The target was an esterase from Actinomycetota.

Target sequence: MSVQERIGKALARGQRRLPKAVLRRRHGEPPTIDGHTLDLQIHAYASLVQAARARSADSDVTTQMVRDGFDAMVEIASGAPVAEVSVHDRTIPGPAGNIPIRLYHPPRTSGRSDAIVWFHQGGGVIGGLETDHTLCTMLSDACQAVVISVDYRLAPEHPFPADVVDSLAAYQWVIDYADGLGIDPGRVAVAGTSQGGKISAVVCQERRREGLAAPVAQILLYPGLDATWQGGSRDTMAEAWPLGELILQFFALMGGITDDNADDRRASPGLEPNLTGQPPALIVTAGFDPLRSEGDAYAAALKDADGRVVHRCEGELTHSFTVMGAVSKAAQEATERIARDAAALLANA

Starting binder sequence: MSYLREFRRLWKKLSKAERRRFQRIFFKVFREYMKYGDEEVFLEELKKRWRDVKASFSLKDLVIYFLALKEAVIGDYPFFLEEEKS

Co-folded model of the target and the binder:
């Protein structure tokens, strides 16, 4: 991390400690849309991002620059990881070559553990093992579970369905290697943020479709579940930050999701007509998020199929709020709430 | 963003068949742009492909979409720090 990156990080994190009156004076009142008022500290952070982009305007842009920019935002804004959780990286065999994974072991465990296979956010184009690192440590600790974060192949180098194919293979490997991981293969959940929430839902649906043992639970955080969705939050939150309509279109373009394949069940698991027998779910949506409506609809559809669902909308927060704990108290508290709810979900599964 | 509204207005004028052709022209050329970041090459290739398909939508329509996407990507994923001087 450069000296300039350290200064930017300190500035962004320092705003979290400022009085609300100072933040309002500097950045104005946060917006209210659809009855949701944006968290003031997220509003302040978004304002710093907007000022930073003014210095970088007029540049040509590459995929690698977008990945680097997202990784920097995650580094700046993420809360502290749980230091007592042990972390180990390795690779596993996959259908198109080795797949990197990160293993998280909770402190002071004996015997076989519950497990969570984790899929990161980033639209299938950006992100990796570092993206949700803090949340993975929090889940491992709160659930007393082994967390396995999967570094699936990304677009545009490997367009849809490469991310799903790698993720299905990684899930099966975890089941097959359960003894070597110290886990109970009958106690494995799936979880993820944004694209990783989509992948988690697809894993549940594909395993049921193939007559294979399904995950014991699914944890879907601000997931994108229906590439064909129109209306609702897609319209009202089209200009939201950090995810708006144009960024959604960017991810679709790079991922190879078009009108011809958007209704594929591996691209749009929200289109599955029969959700009977899907695992118990924790579904958390964000207010300032174009994906809110399709996430809320999936929770309703699971409930209509007599599924067990814990569902809420964090109305003052944005897409990706789980990587904003260092810049927003509300984001940190919501992320801690997710870890507690995940633990309860697994305990009752 | 002003380009988002311009794009939405233009998009509504296109038939389903025209939208598919718009996407086919744009998607391939844009993904190539994202590899190297060369706007001049992108615009030349976009123009050639637009002419070849005899579309009812204008080259300006495609350029508006490109500008909208580029501005969004630069603006939403910040580079808080400039390139290190060393």
């Amino acid at each position: 991390m450069s000296v300039q990156e350290r200064i930017g990080k300190a500035l962004a994190r320092g705003q979290r400690r400022l009085p609300k009156a100072v933040l309002r004076r500097r950045h104005g009142e946060p917006p209210t849309i659809d009855g949701h008022t944006l968290d003031l500290q997220i509003h302040a952070y978004a304002s710093l991002v907007q000022a930073a982009r003014a210095r970088s305007a007029d540049s040509d842009v590459t995929t690698q620059m977008v990945r680097d920019g997202f990784d920097a935002m995650v580094e700046i804004a993420s809360g502290a990881p749980v230091a007592e959780v042990s972390v180990h990286d390795r690779t596993i065999p996959g259908p198109a070559g080795n797949i990197p994974i990160r293993l998280y072991h909770p402190p002071r465990t004996s015997g076989r553990s519950d497990a969570i296979v984790w899929f990161h956010q980033g639209g299938g184009v950006i992100g990796g093992l570092e993206t949700d690192h803090t949340l993975c440590t929090m889940l491992s600790d709160a659930c007393q579970a082994v967390v396995i974060s999967v570094d699936y192949r990304l677009a545009p180098e490997h367009p849809f369905p490469a991310d799903v194919v790698d993720s299905l293979a990684a899930y099966q490997w975890v089941i097959d290697y359960a003894d070597g991981l110290g886990i109970d293969p009958g106690r494995v959940a799936v979880a993820g943020t944004s694209q990783g929430g989509k992948i988690s839902a697809v894993v549940c649906q594909e395993r049921r479709r193939e007559g294979l043992a399904a995950p014991v639970a699914q944890i879907l955080l601000y997931p994108g579940l229906d590439a064909t969705w129109q209306g609702g939050s897609r319209d009202t939150m089209a200009e939201a930050w950090p995810l708006g309509e144009l960024i959604l279109q960017f991810f679709a373009l790079m991922g190879g999701i078009t009108d011809d394949n958007a209704d594929d069940r591996r691209a749009s698991p929200g289109l599955e007509p029969n959700l009977t027998g899907q695992p118990p779910a924790l579904i958390v949506t964000a207010g300032f998020d174009p994906l809110r409506s399709e996430g809320d609809a999936y929770a309703a559809a699971l409930k209509d199929a007599d599924g067990r669902v814990v569902h809420r909308c964090e109305g003052e927060l944005t897409h990706s709020f789980t990587v904003m704990g260092a810049v927003s108290k509300a984001a940190q508290e919501a992320t801690e709430r997710i870890a507690r709810d995940a633990a309860a979900l697994l305990a009752n599964a | 963003m002003s380009y988002l509204r311009e794009f939405r207005r233009l998009w509504k004028k296109l038939s389903k068949a025209e939208r598919r052709r718009f996407q086919r022209i744009f998607f391939k050329v844009f993904r190539e742009y994202m590899k190297y970041g060369d706007e001049e090459v992108f615009l030349e290739e976009l123009k050639k492909r637009w002419r070849d398909v005899k579309a009812s939508f204008s080259l300006k329509d495609l350029v508006i979409y490109f500008l909208a996407l580029k501005e969004a990507v630069i603006g939403d994923y910040p580079f808080f720090l400039e390139e290190e001087k060393s």

However plausible they seem, the structures and binding effects below were all computed, not measured.

## Round 1: R8K/F27V

R8K/F27V was predicted to strengthen binding and replaced the starting design as the reference. In binder helix 1, Arg8 had formed salt bridges with target Asp235 and Glu245, whereas Lys8 only grazed Ala238 and Glu239. In helix 2, Val27 kept the contact with target Leu253. The gain may have arisen elsewhere, as binder Arg31 acquired a hydrogen bond to the Leu253 backbone and Lys70 a salt bridge with target Asp60.

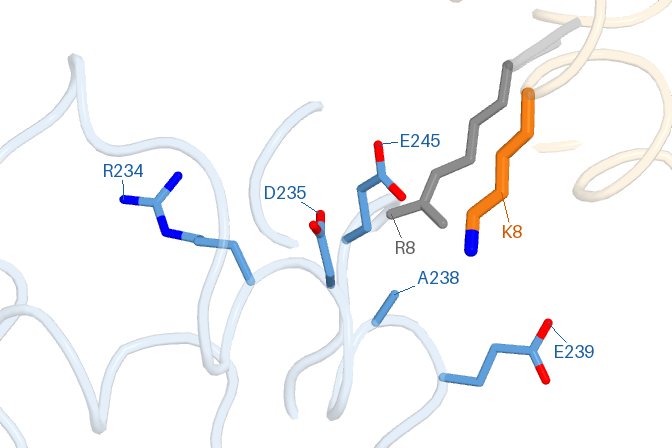
R8K near target Asp235, Glu239 and Glu245, with the old side chain gray, the new one orange and target residues blue. Dashes in these pictures mark polar contacts in a single prediction; only those that persist from model to model count as bonds in the text.

## Round 2: Y33I/L69N

Y33I/L69N brought a large predicted loss and was dropped. Binder Tyr33, in helix 2, had hydrogen-bonded to target Asp60 and the Val61 backbone, while Leu69, in helix 4, lay against target Leu246 and Phe250. The variant could not be placed reliably. Isoleucine lacks tyrosine's hydroxyl and asparagine suits a hydrophobic patch poorly, so either could have been responsible.

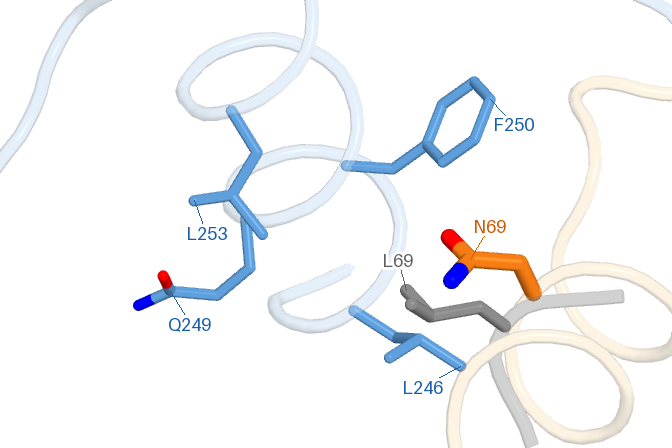
L69N beside target Leu246, Gln249, Phe250 and Leu253.

## Round 3: Y33D/F79L

With Y33D/F79L, predicted affinity was far lower, and the reference stood. No dependable complex emerged. Aspartate at binder position 33 removed the ring and may have repelled target Asp60. Binder Phe79, in the C-terminal loop, had touched target Val61 and Met65, but the effect of leucine there could not be separated.

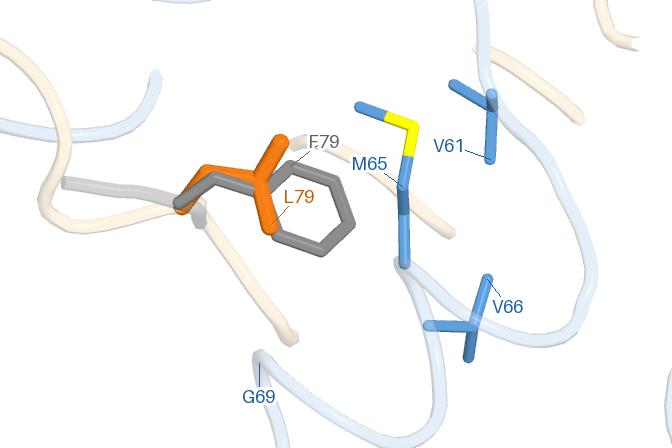
F79L with target Val61, Met65, Val66 and Gly69.

## Round 4: Y65W/A72K

Y65W/A72K was predicted to weaken binding greatly and was discarded. In binder helix 4, Tyr65 had hydrogen-bonded to target Gln249, and Ala72 had nestled against target Leu246 and Ile247. The new binding geometry was uncertain, but tryptophan may have disrupted that bond, and a long, charged lysine probably fitted the nonpolar site badly.

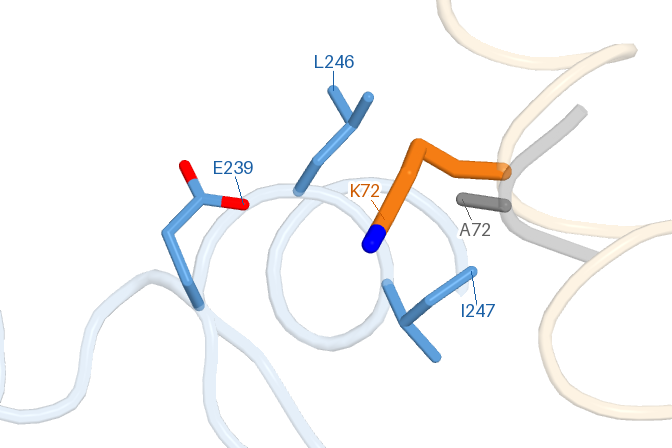
A72K near target Glu239, Leu246 and Ile247.

## Round 5: L4T/F79W

L4T/F79W left predicted affinity about the same and was not kept. In binder helix 1, Thr4 retained leucine's contact with target Leu246 but not Glu239. Binder Trp79 leaned on target Arg53 instead of Val61 and Met65, suggesting that both positions had some latitude.

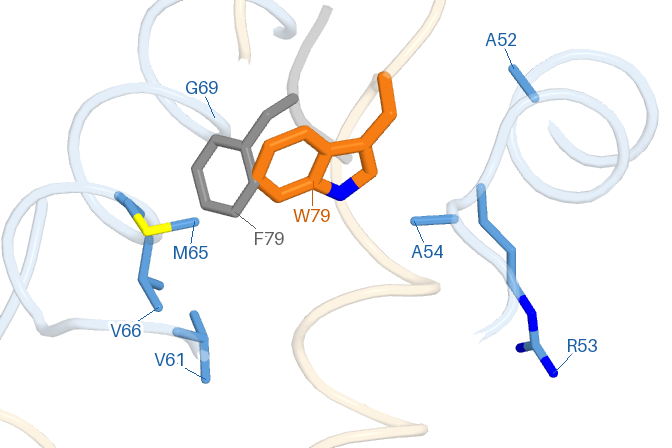
F79W among target Arg53, Val61 and Met65.

## Round 6: R31K/L81S

Predicted binding was essentially unchanged by R31K/L81S, so the reference remained. In binder helix 2, Lys31 exchanged arginine's hydrogen bond to the target Leu253 backbone for contacts with Pro156 and Met254, implying that the bond was replaceable. Neither leucine nor serine at loop position 81 engaged the target steadily.

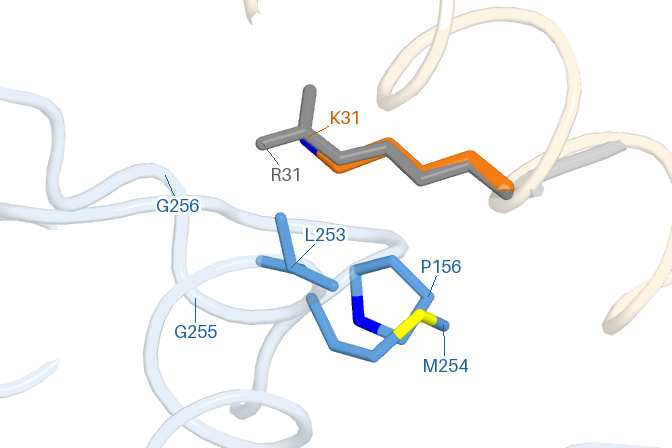
R31K beside target Pro156, Leu253 and Met254.

## Round 7: R31D/E84L

A large predicted loss followed R31D/E84L, which was set aside. The model gave no trustworthy arrangement. Short, acidic Asp31 probably could reproduce neither arginine's bond to target Leu253 nor lysine's packing. Binder Glu84, in the loop, had only brushed target Ser59, making position 31 the likelier, though unproven, cause.

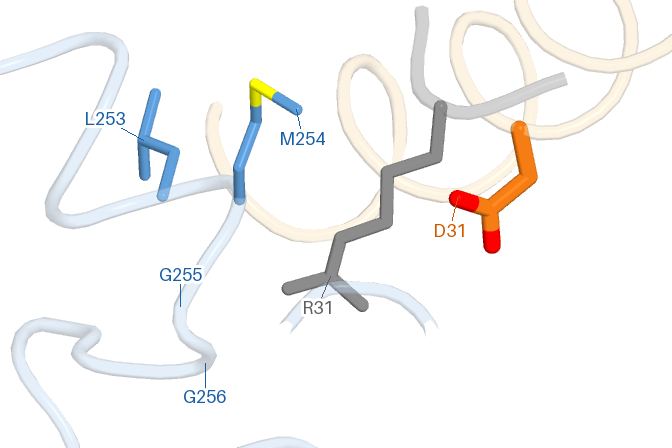
R31D near target Leu253, Met254, Gly255 and Gly256.

## Round 8: D76F/E82S

D76F/E82S lowered predicted affinity and was not carried forward. In binder helix 4, Asp76 had met target Pro242 and Ile247; Phe76 reached Val66, Phe70, Ile126 and Ile247. Neighbouring binder Tyr77 lost its contacts with Val66 and Phe70, suggesting that the two rings competed for one hydrophobic pocket. Loop position 82 stayed marginal.

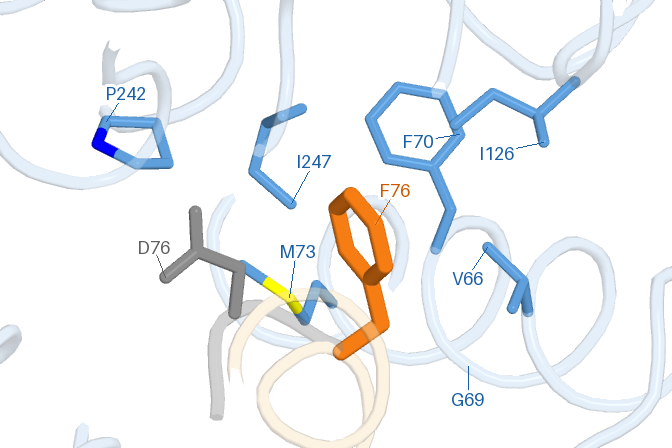
D76F with target Val66, Phe70, Ile126, Pro242 and Ile247.

## Round 9: V27F/Y77R

V27F/Y77R was predicted to weaken binding sharply and was dropped. Binder Tyr77 had sat among target Val66, Gly69, Phe70, Met73 and Ile126, whereas Arg77 merely skimmed Val49 and Met65. Binder Phe27, the starting residue, still met target Leu253 and added Gly256. Exchanging a pocket-filling ring for a charge was probably the greater cost.

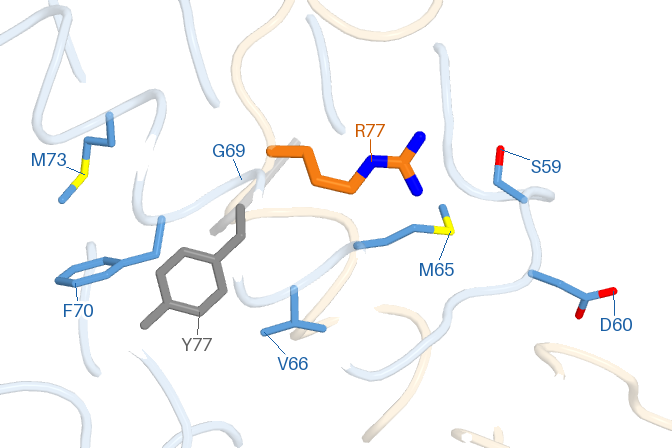
Y77R near target Met65, Val66, Phe70 and Met73.

## Round 10: Y33V/E84T

Predicted affinity fell steeply with Y33V/E84T, leaving the reference in place. The binder's placement was unresolved. Valine could not supply Tyr33's hydrogen bonds to target Asp60 and Val61, while binder Glu84 had little contact to lose. Together with rounds 2 and 3, this pointed to Tyr33 as an anchor.

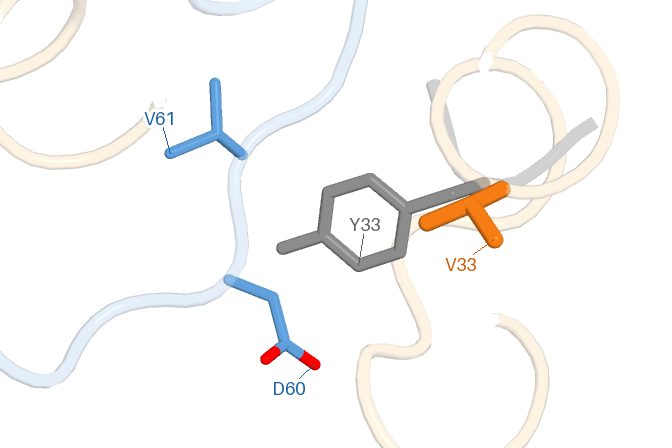
Y33V beside target Asp60 and Val61.

## Round 11: F26S/P78K

F26S/P78K gave a predicted loss and was discarded. In binder helix 2, Ser26 still touched target Leu253, though serine offers little nonpolar surface. In the loop, Lys78 traded proline's contacts with target Val49 and Ala52 for contact with Met65 and hydrogen bonds to Ser59 and the Asp60 backbone. These apparently did not offset the losses, which included a hydrogen bond from the binder Met34 backbone to target Thr63.

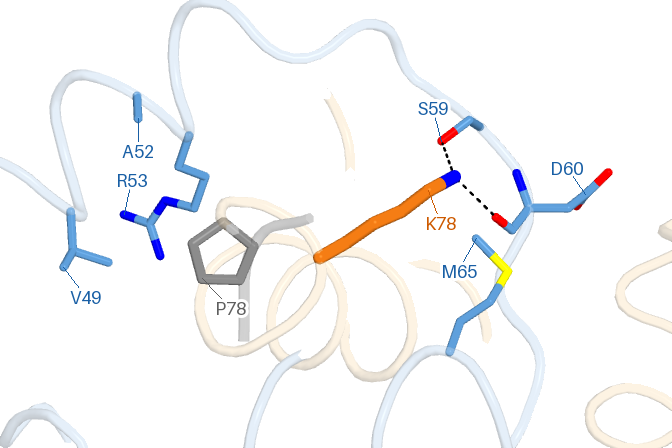
P78K with target Val49, Ala52, Ser59, Asp60 and Met65.

## Round 12: Q23K/D76T

Q23K/D76T gave a predicted gain and became the reference. In binder helix 2, Gln23 had scarcely reached target Asp259, whereas Lys23 formed a salt bridge with it. Binder Thr76 kept aspartate's contacts with target Pro242 and Ile247 without placing a charge against those nonpolar residues. Either change could have helped.

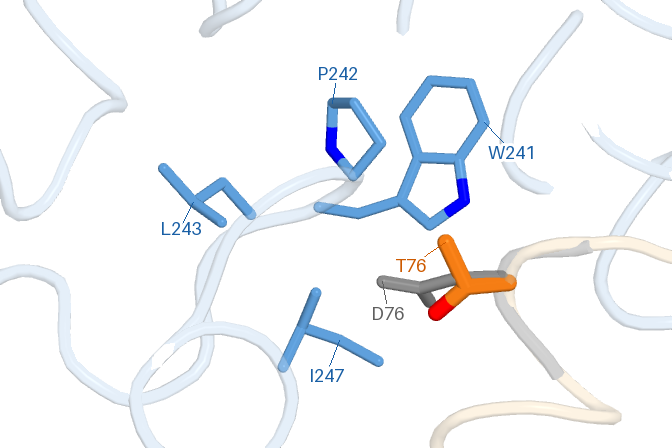
D76T beside target Trp241, Pro242 and Ile247.

## Round 13: F26L/A68V

With F26L/A68V, predicted affinity was much lower, and the pair was dropped. Binder Leu26 nearly lost hold of target Leu253. In helix 4, Val68 met target Leu246 as alanine had, but binder Leu69 lost contact with target Phe250. The missing ring, or a branched valine nudging the helix, might explain why such conservative changes cost so much.

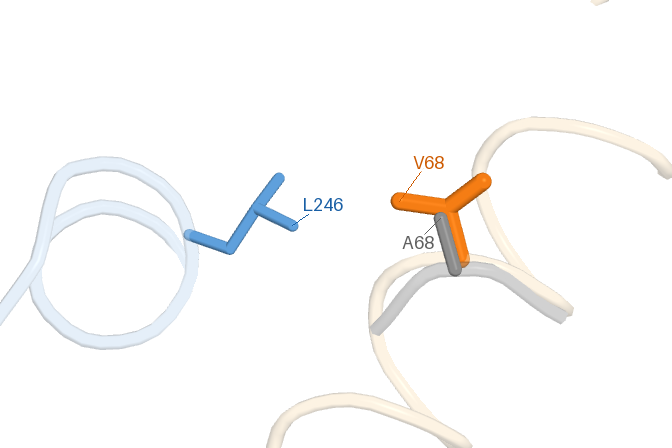
A68V beside target Leu246.

## Round 14: Y33F/F80Y

Y33F/F80Y was predicted to weaken binding, so the reference held. Lacking the hydroxyl, binder Phe33 lost the hydrogen bonds to target Asp60 and Val61 and only grazed the latter. In the loop, Tyr80 reached target Gln4, Glu5, Gly8 and Ile76, whereas Phe80 had had no steady partner. The added packing apparently could not compensate.

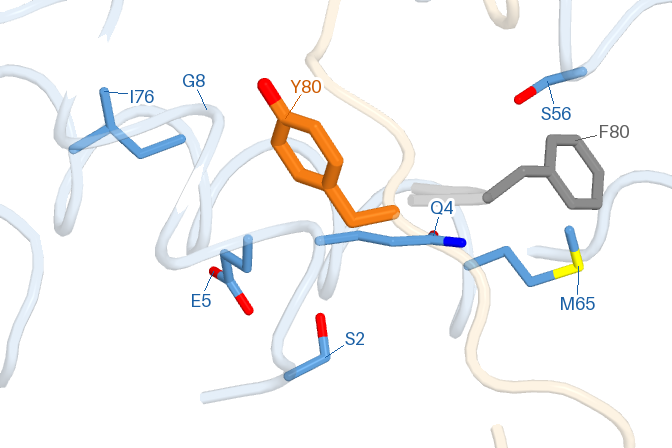
F80Y near target Gln4, Glu5, Gly8 and Ile76.

## Round 15: Y65N/E82D

Y65N/E82D produced a large predicted loss and was not kept. Binder Tyr65 had hydrogen-bonded to target Gln249 and rested against it and Leu253; the shorter Asn65 hardly reached Gln249. Salt bridges from binder Lys8 and Arg24 to target Glu239 and Asp260 also disappeared. Loop position 82 lacked steady contacts either way, so losing the tyrosine probably mattered more.

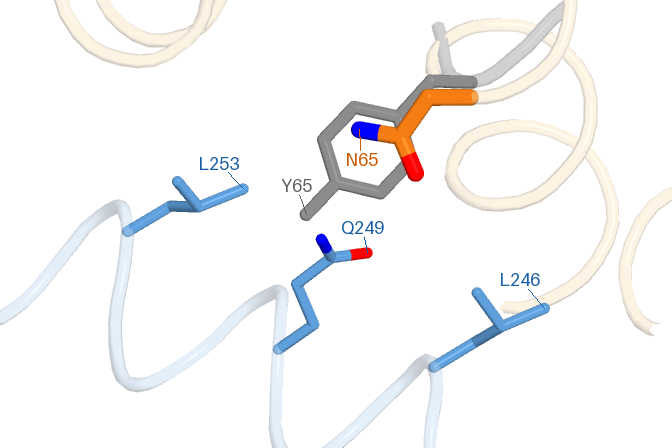
Y65N with target Leu246, Gln249 and Leu253.

## Round 16: P78L/F79G

Predicted affinity was higher with P78L/F79G, which became the reference. Binder Pro78 had touched target Val49 and Ala52; Leu78 instead lay against Arg53, Val61 and Met65, its backbone hydrogen-bonding to Arg53. Binder Gly79 gave up phenylalanine's contacts with target Met65 and Gly69, while Tyr77 gained target Ile247 and Phe251 but lost Gly69. A more flexible loop may have allowed this resettling.

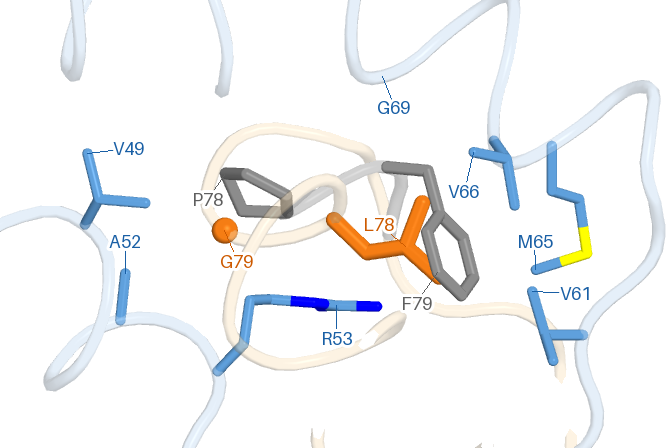
P78L/F79G among target Val49, Ala52, Arg53, Val61 and Met65.

## What the predictions favored

The round 16 design was the best overall, carrying R8K/Q23K/F27V/D76T/P78L/F79G, with far higher predicted affinity than the start.

Final binder sequence: MSYLREFKRLWKKLSKAERRRFKRIFVKVFREYMKYGDEEVFLEELKKRWRDVKASFSLKDLVIYFLALKEAVIGTYLGFLEEEKS

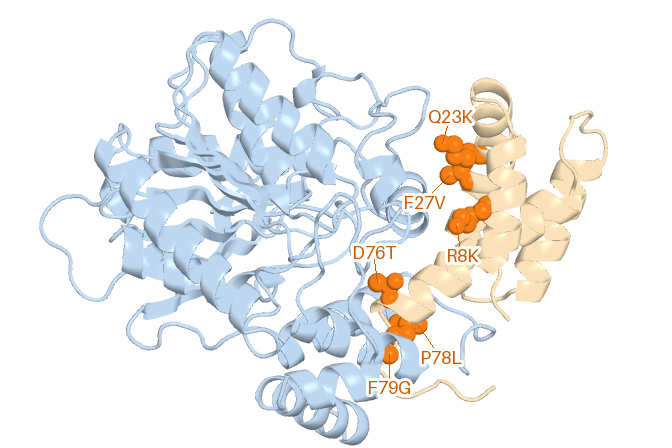
The final complex, with the target pale blue, the binder pale orange and side chains that differ from the start as orange spheres.

Because changes came in pairs, individual preferences remained inferences. The predictions favored three binder tyrosines: Tyr33 bonding to target Asp60 and Val61, Tyr65 bonding to target Gln249, and Tyr77 filling the hydrophobic pocket around target Phe70. They also favored nonpolar cover for target Leu246, Phe250, Leu253 and Met254, supplied by binder Phe26, Leu69 and the small Ala68 and Ala72, alongside the untested Phe30, Met34 and Val73.

Around that core, the favored binder had Lys23 facing target Asp259, a long basic residue at 31, a small neutral one at 76, and leucine followed by glycine at 78 and 79. The predictions argued against replacing those tyrosines, shrinking Phe26, adding bulk at 68, 72 or 76, putting an acid at 31, or introducing polar side chains at 69 and 72.